Designing a minibinder against a methyltransferase

The starting design is a helical minibinder of 94 residues, and it has no dependable modelled position on its target, a methyltransferase from the Terrabacteria group. All structures and binding outcomes here are computed predictions, not laboratory measurements.

Target sequence: MNNKVCVDLIVPSVEERYNVFIPVNKKTIEIIFLLNKAINDMTDGNFLISEHLSLINADTGAIYNVDNTFLENKILNGTKLILL

Starting binder: MEERAEEIFEAMARRAEEGELSPSQRRRLVRLVQRVFREGGESEEVKREFVDFLREDVGMDEEEARELVELAVPPEFRADLIRYVLALLRARRQ

Predicted structure:
């Protein structure tokens, strides 16, 4: 039933913060790709899409392994993430 | 070495809370940090550009800027760099 987590996503390049629901069973690299596209659409192209963004825990500074799923990276509801 | 790194990052955080960066300067900072994470310590061009940003836009003297850039490249100081970036981005003008 709970196959998604709700996270706080900080995107410094557009200076915005989003609450997003993320499927826990997708690889982090796929999530980063989807986030790139969604943010570019929401900012009418003001977000520069990059192939090499990292997803970072905002509290610890840890860089998540992109080959892991969100579940494998142990990302929980309410986690603060930085897309940088 | 760690005590000097902490001193530099602390000084930069204080300046971030007191200083002002324009929107274009903040975008430049984000792009430089993205390149550091992507390219690491192998790009002298990235290091030079970061030093130039710190000198020109933040107002650091050259020796401090060079020292900070050399500390920011190693992985063990990336959490400190992230905290500094977030402090700079939180500093806003009304």
């Amino acid at each position: 039933m709970n196959n998604k987590v709700c996270v706080d996503l900080i995107v410094p390049s557009v200076e915005e913060r989003y609450n997003v629901f993320i499927p826990v069973n997708k690889k982090t690299i796929e999530i980063i790709f989807l986030l790139n596209k969604a943010i570019n659409d929401m900012t009418d192209g003001n977000f520069l899409i990059s192939e090499h963004l990292s997803l970072i825990n905002a509290d610890t500074g840890a860089i998540y392994n992109v080959d892991n799923t969100f579940l494998e990276n142990k990302i929980l509801n309410g986690t603060k993430l930085i897309l940088l | 070495m760690e005590e000097r790194a902490e001193e530099i990052f602390e000084a930069m955080a204080r300046r971030a809370e007191e200083g002002e960066l324009s929107p274009s300067q903040r975008r430049r900072l984000v792009r430089l940090v993205q390149r550091v994470f992507r390219e690491g310590g192998e790009s002298e061009e990235v290091k030079r550009e970061f030093v130039d940003f710190l000198r020109e836009d933040v107002g650091m003297d050259e020796e401090e800027a060079r020292e900070l850039v050399e500390l920011a490249v190693p992985p063990e100081f990336r959490a400190d760099l992230i905290r500094y970036v977030l402090a700079l981005l939180r500093a806003r003008r009304q």

Every substitution is in the binder. Each variant is compared with the reference, the best design up to that point.

Would Arg26 to Pro, in helix 2, strengthen the predicted grip on the target? With the binder unplaced, Arg26 has no known partner. No, the modelled grip weakens, and the binder still finds no settled position. Proline lacks a backbone NH and may disturb the helix.

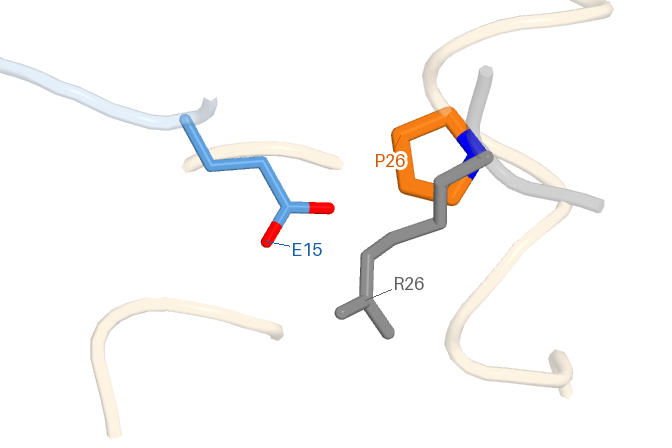
Arg26 to Pro beside the target's Glu15, with the old side chain gray, the new one orange and target residues blue. Dashes in these pictures mark polar contacts in a single prediction; the text goes by what most predictions agree on, which may be fewer bonds.

For predicted binding, is Gln34 to Tyr an upgrade or a downgrade? This helix 2 glutamine also has no assignable contacts. A downgrade. The placement remains uncertain, so no contact explains why.

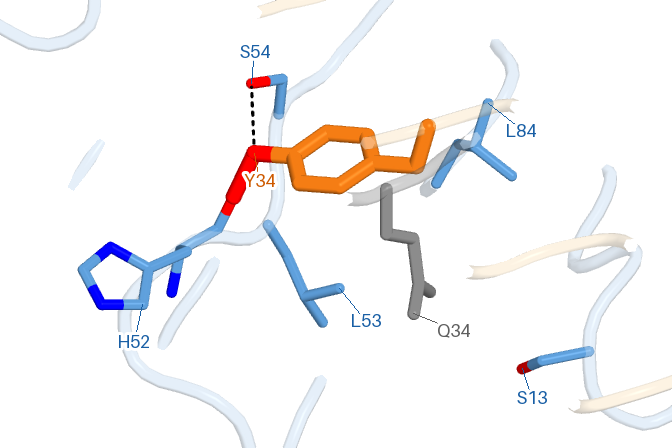
Gln34 to Tyr, with the target's Ser13, His52, Leu53, Ser54 and Leu84.

Should I expect Ala91 to Leu to leave binding intact, or change it? Ala91 lies in the loop at the binder's tail, with no established partner. Change it, for the better, by the prediction, and this becomes the reference. The binder now takes a definite position, with Leu91 against the target's Pro12 and Glu15 and a backbone hydrogen bond to its Arg17. The larger nonpolar side chain probably supplies an anchor.

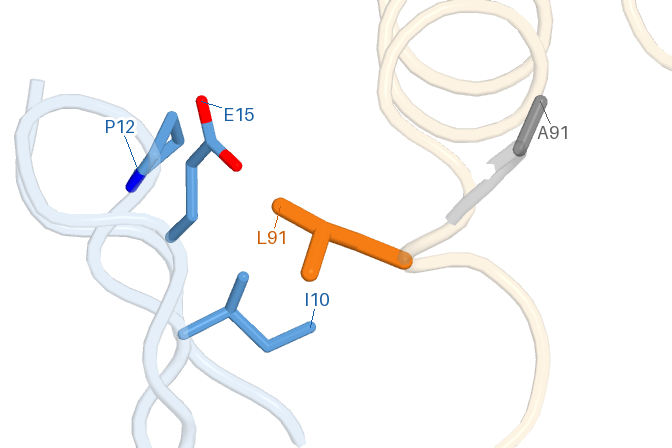
Ala91 to Leu near the target's Ile10, Pro12 and Glu15, with the old binder laid onto the new pose.

Does Leu89 to Phe leave binding intact? Leu89, in helix 5, rests on the target's Pro12. No, it impairs predicted binding. Phe89 meets the target's Glu15 instead, and the binder's Leu91 loses its backbone hydrogen bond. The ring may fit poorly here and displace the tail.

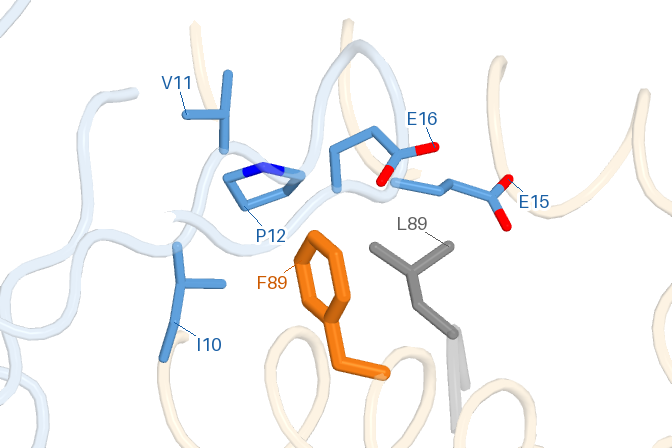
Leu89 to Phe near the target's Ile10, Pro12 and Glu15, with the old binder laid onto the new pose.

Would Arg26 to Asn tighten the hold? In the current reference, Arg26 lies against the target's Glu15 and forms a salt bridge with it. No, the computed hold loosens, and the binder loses its defined position. Short, neutral asparagine cannot make that bridge, which is the likely cause.

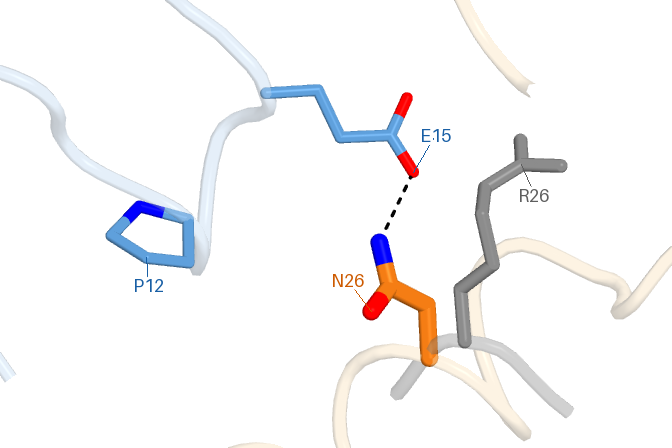
Arg26 to Asn, with the target's Pro12 and Glu15.

Is Gln34 to Arg a step up or down for binding? Gln34 now touches the target's Leu84. A predicted step up, and it is carried forward. Arg34 touches the same leucine. Its longer, flexible chain may cover that surface better, though no new contact accounts for the gain.

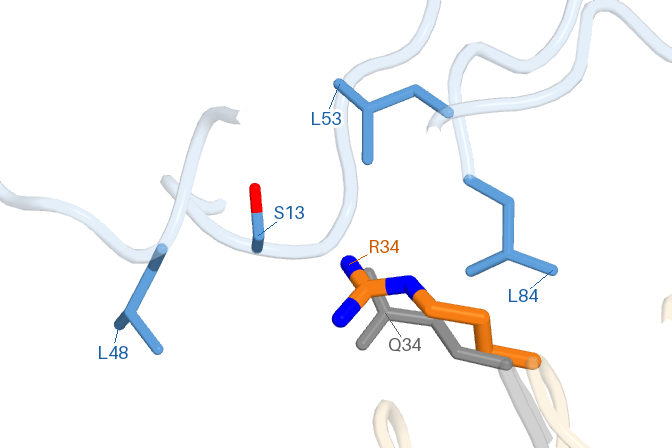
Gln34 to Arg, with the target's Ser13, Leu48, Leu53 and Leu84.

Should I expect binding to change with Arg26 to Lys, Arg34 to Leu, Phe37 to Tyr and Gln94 to Ile together? On the target, Arg26 pairs with Glu15, Arg34 touches Leu84, Phe37 covers Ile56, Ile63 and Leu84, and the terminal Gln94 meets Arg17. Yes, predicted binding becomes much worse, and the binder has no reliable placement. A poorer salt bridge or a hydroxyl on a nonpolar patch could contribute, but the four effects cannot be separated.

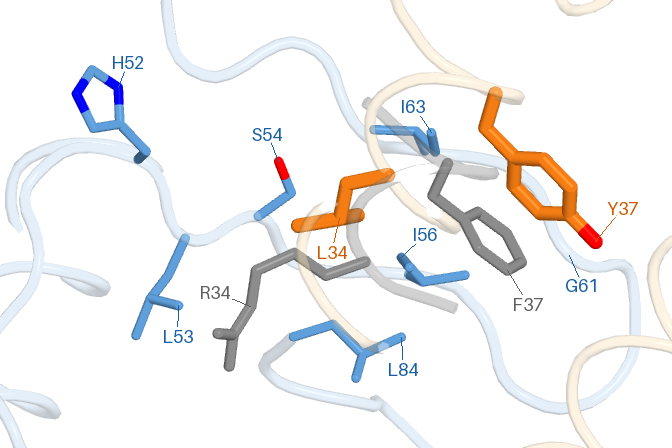
Arg34 to Leu and Phe37 to Tyr, with the target's Leu53, Ile56, Ile63 and Leu84.

Does Leu88 to Val preserve binding? Leu88, in helix 5, makes no lasting contact with the target. Yes, modelled binding is essentially untouched, and the reference stays. Val88 is likewise out of contact, which probably explains the tolerance, although the binder's Leu89 now also reaches the target's Glu15.

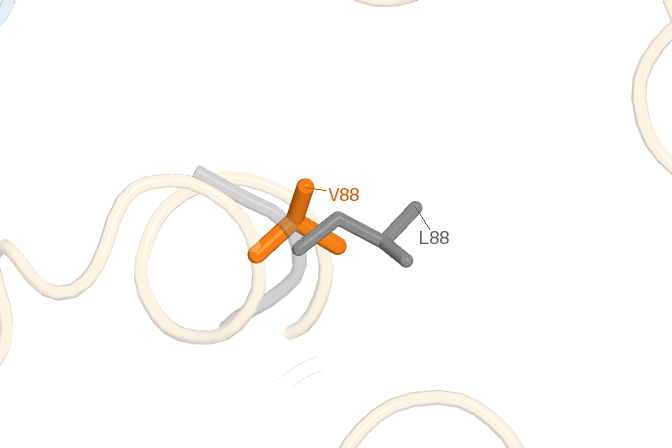
Leu88 to Val, with no target residue near enough to draw.

Would Phe37 to Val, Arg38 to Gln, Lys47 to Gln and Pro74 to Asp together strengthen the grip? Phe37 covers the target's Ile56, Ile63 and Leu84, while Arg38 leans on its His52 and hydrogen bonds to that residue's backbone. Lys47, in helix 3, and Pro74, in a loop, have no steady partners. Yes, predicted binding strengthens, and all four enter the reference.

Val37 keeps both isoleucines, Gln38 keeps the hydrogen bond, and Gln47 and Asp74 stay out of contact. The binder's Arg34 gains the target's Leu53, and its Arg78 gains Ile63 and a hydrogen bond to the Gly61 backbone, while contacts with the target's Leu84, Ala58 and Arg17 are lost elsewhere. The binder may have reseated slightly, but no single substitution can take the credit.

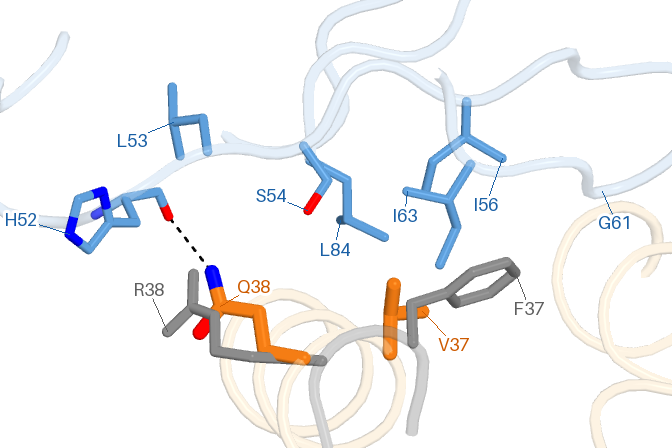
Phe37 to Val and Arg38 to Gln, with the target's His52, Ile56, Ile63 and Leu84.

Is Gln38 to His an upgrade or a downgrade? Gln38, in helix 2, hydrogen bonds to the backbone of the target's His52. Neither; it is a sideways move in the prediction and is not kept. His38 retains that bond and adds packing and a hydrogen bond with the target's Ser54, but the binder's Val37 leaves the target's Ile56. Gain and loss may cancel.

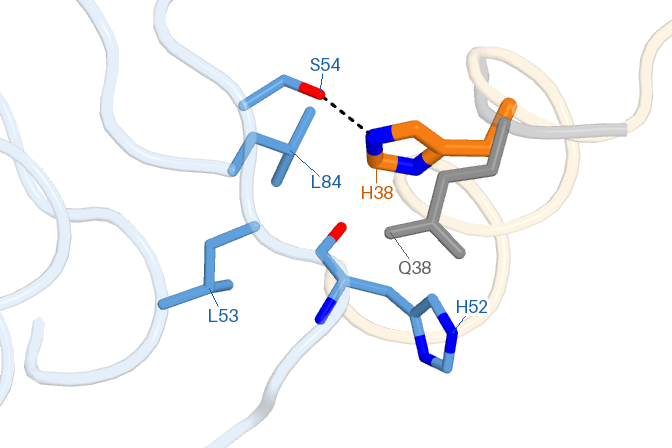
Gln38 to His, with the target's His52, Leu53, Ser54 and Leu84.

Should I expect Leu89 to Arg to leave binding as it is, or alter it? Leu89 still sits on the target's Pro12. Alter it, and predicted binding is far worse. Arg89 holds no stable contact, and the binder's Leu86 picking up that proline does not compensate. Since phenylalanine also fares poorly, this spot seems to prefer a moderately sized aliphatic side chain.

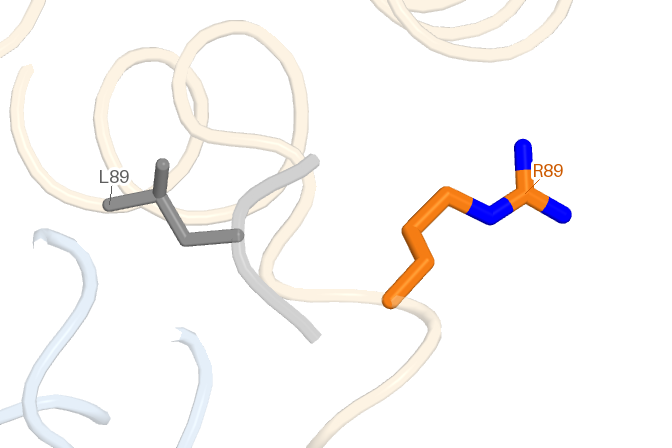
Leu89 to Arg, with the old binder laid onto the new pose and no target residue near enough to draw.

Does the binder's Ile82 to Leu leave binding intact? This helix 5 residue packs against the target's Ile56 and the target's own Ile82. Yes, and it improves predicted binding, giving a new reference. Leu82 keeps both partners, and the binder's Val37 reaches the target's Leu84. Branching farther from the backbone probably fits this patch better, and leucine also favors helices.

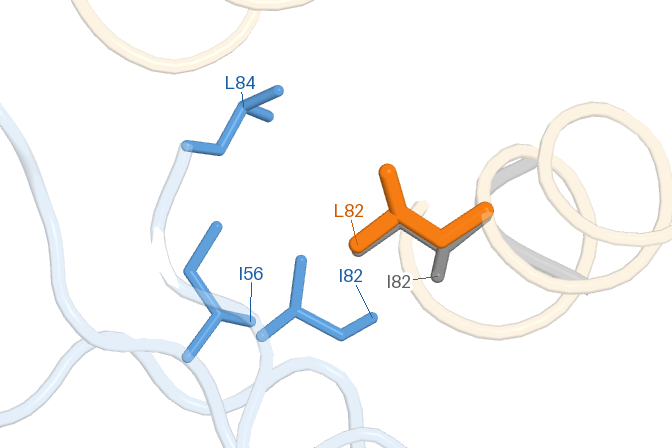
The binder's Ile82 to Leu, with the target's Ile56, Ile82 and Leu84.

Would Arg78 to Tyr firm up the grip? Arg78, in helix 5, lies along the target's Gly61 and Ile63 and hydrogen bonds to the Gly61 backbone. No, the predicted grip is weaker. Tyr78 keeps the packing but not the hydrogen bond, and the binder's Val37 slips off the target's Leu84. Arginine's reach to the backbone appears to matter.

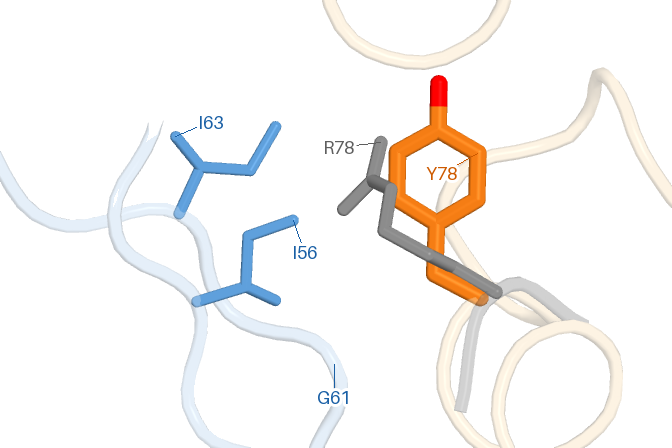
Arg78 to Tyr, with the target's Ile56, Gly61 and Ile63.

Is Leu82 to Tyr a gain or a loss for binding? Leu82 sits on the target's Ile56 and Ile82. A predicted loss. Tyr82 keeps both and adds the target's Gly61, and the binder's Leu91 picks up Pro12. However, the binder's Val37 and Gln38 lose their packing on the target's Leu84 and His52, and its Arg78 loses the hydrogen bond. The bulky ring probably props the surfaces apart.

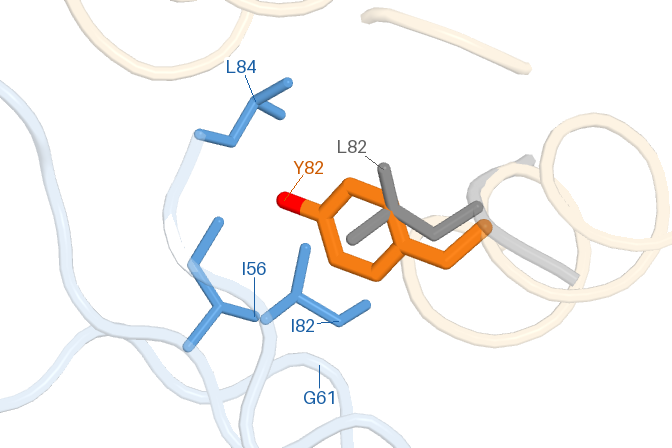
Leu82 to Tyr, with the target's Ile56, Gly61, Ile82 and Leu84.

Should I expect Arg34 to Trp to make a difference to binding? Arg34 rests on the target's Leu84. Yes, a large one, for the worse, in the prediction. Yet Trp34 keeps that contact and hydrogen bonds to the leucine's backbone, while the binder's Gln38 and Leu91 gain the target's Ser54 and Pro12. These contacts do not explain the drop, though the earlier tyrosine result also suggests that rings suit this position poorly.

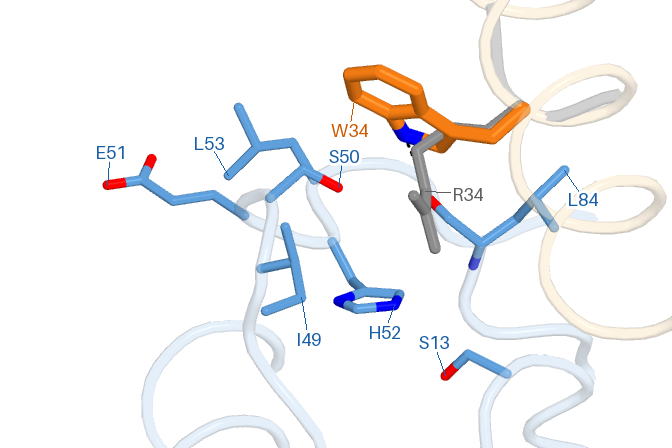
Arg34 to Trp, with the target's Ser13, His52, Leu53 and Leu84.

Does binding hold up with Gln38 to Arg, Arg78 to Gln, Leu86 to Ala and Arg92 to Phe? On the target, Gln38 and Arg78 bond to and pack on His52 and Gly61 respectively, and Arg78 also touches Ile63. Leu86, in helix 5, covers the target's Ile10, Pro12 and Ile82, and Arg92, in the tail, grazes its Arg17. No, computed binding is severely impaired.

Arg38 keeps its predecessor's contacts and adds a bond to the target's Ser54, Phe92 meets its Ile10, and the binder's Arg83 bonds to the target's Ala58 backbone. But Gln78 retains only its hydrogen bond, and Ala86 just brushes the target's Ile10. Lost packing is a plausible cause, though no substitution is isolated.

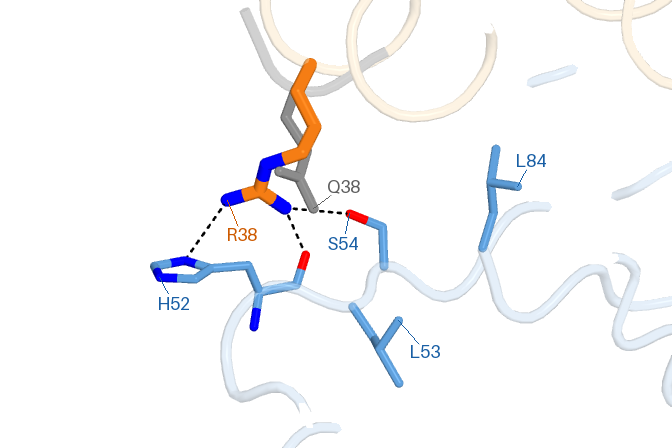
Gln38 to Arg, with the target's His52, Leu53, Ser54 and Leu84.

Would Arg26 to Lys, Val30 to Ile, Val33 to Asp and Leu86 to Gln strengthen the grip? On the target, Arg26 pairs with Glu15, its helix 2 neighbor Val30 meets Pro12 and Ser13, Val33 skims Leu84, and Leu86 covers Ile10, Pro12 and Ile82. No, the predicted grip weakens sharply, and the binder no longer settles in one place. Polar groups at 33 and 86 may be costly against nonpolar surface, but any of the four could contribute.

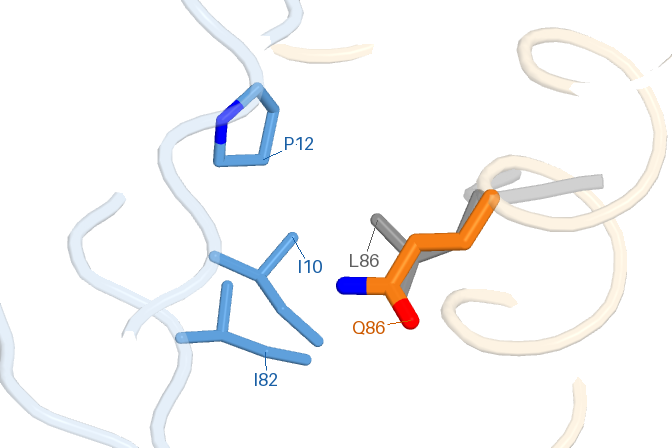
Leu86 to Gln near the target's Ile10, Pro12 and Ile82, with the variant laid onto the earlier design's pose.

The best design overall is the reference formed by Ile82 to Leu, which also carries Arg34, Val37, Gln38, Gln47, Asp74 and Leu91. It has a confidently modelled interface and is predicted to bind far better than the start.

Final binder: MEERAEEIFEAMARRAEEGELSPSQRRRLVRLVRRVVQEGGESEEVQREFVDFLREDVGMDEEEARELVELAVDPEFRADLLRYVLALLRLRRQ

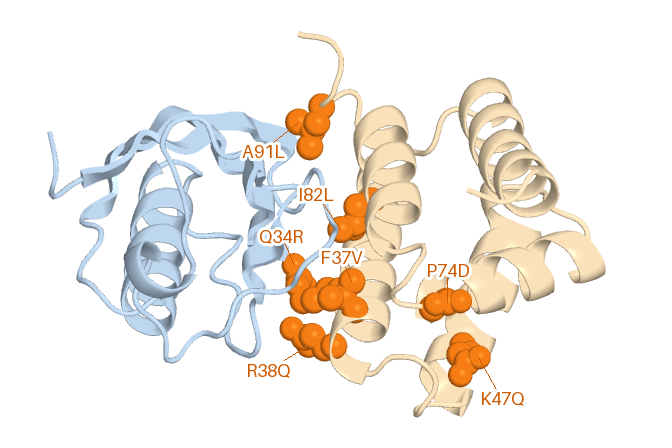
The final complex, with the target pale blue, the binder pale orange and side chains that differ from the start as orange spheres.

The predictions favor a binder that lays aliphatic side chains from helices 2 and 5 across the target's nonpolar strand residues. Val37 and Leu82 together cover the target's Ile56, Ile63, Ile82 and Leu84. Val30, Leu86 and Leu89 surround its Pro12, and Leu91 anchors the tail on its Ile10, Glu15 and Glu16.

Around this core, the predictions favor long polar side chains: Arg26 for the salt bridge to the target's Glu15, Arg34 across its Leu84, and Arg78 for packing plus a bond to its Gly61 backbone. Position 38 reaches the target's His52 backbone, with glutamine and histidine serving about equally. The binder's Arg27 and Ala79 also touch the target's Phe47 and Thr60, but neither is varied.

The modelled results argue against the aromatic rings tried at binder positions 34, 78, 82 and 89, arginine at 89, and giving up Arg26. Small or polar residues at 86 are suspect too, though they appear only in combinations. Extra contacts alone do not ensure better predicted binding.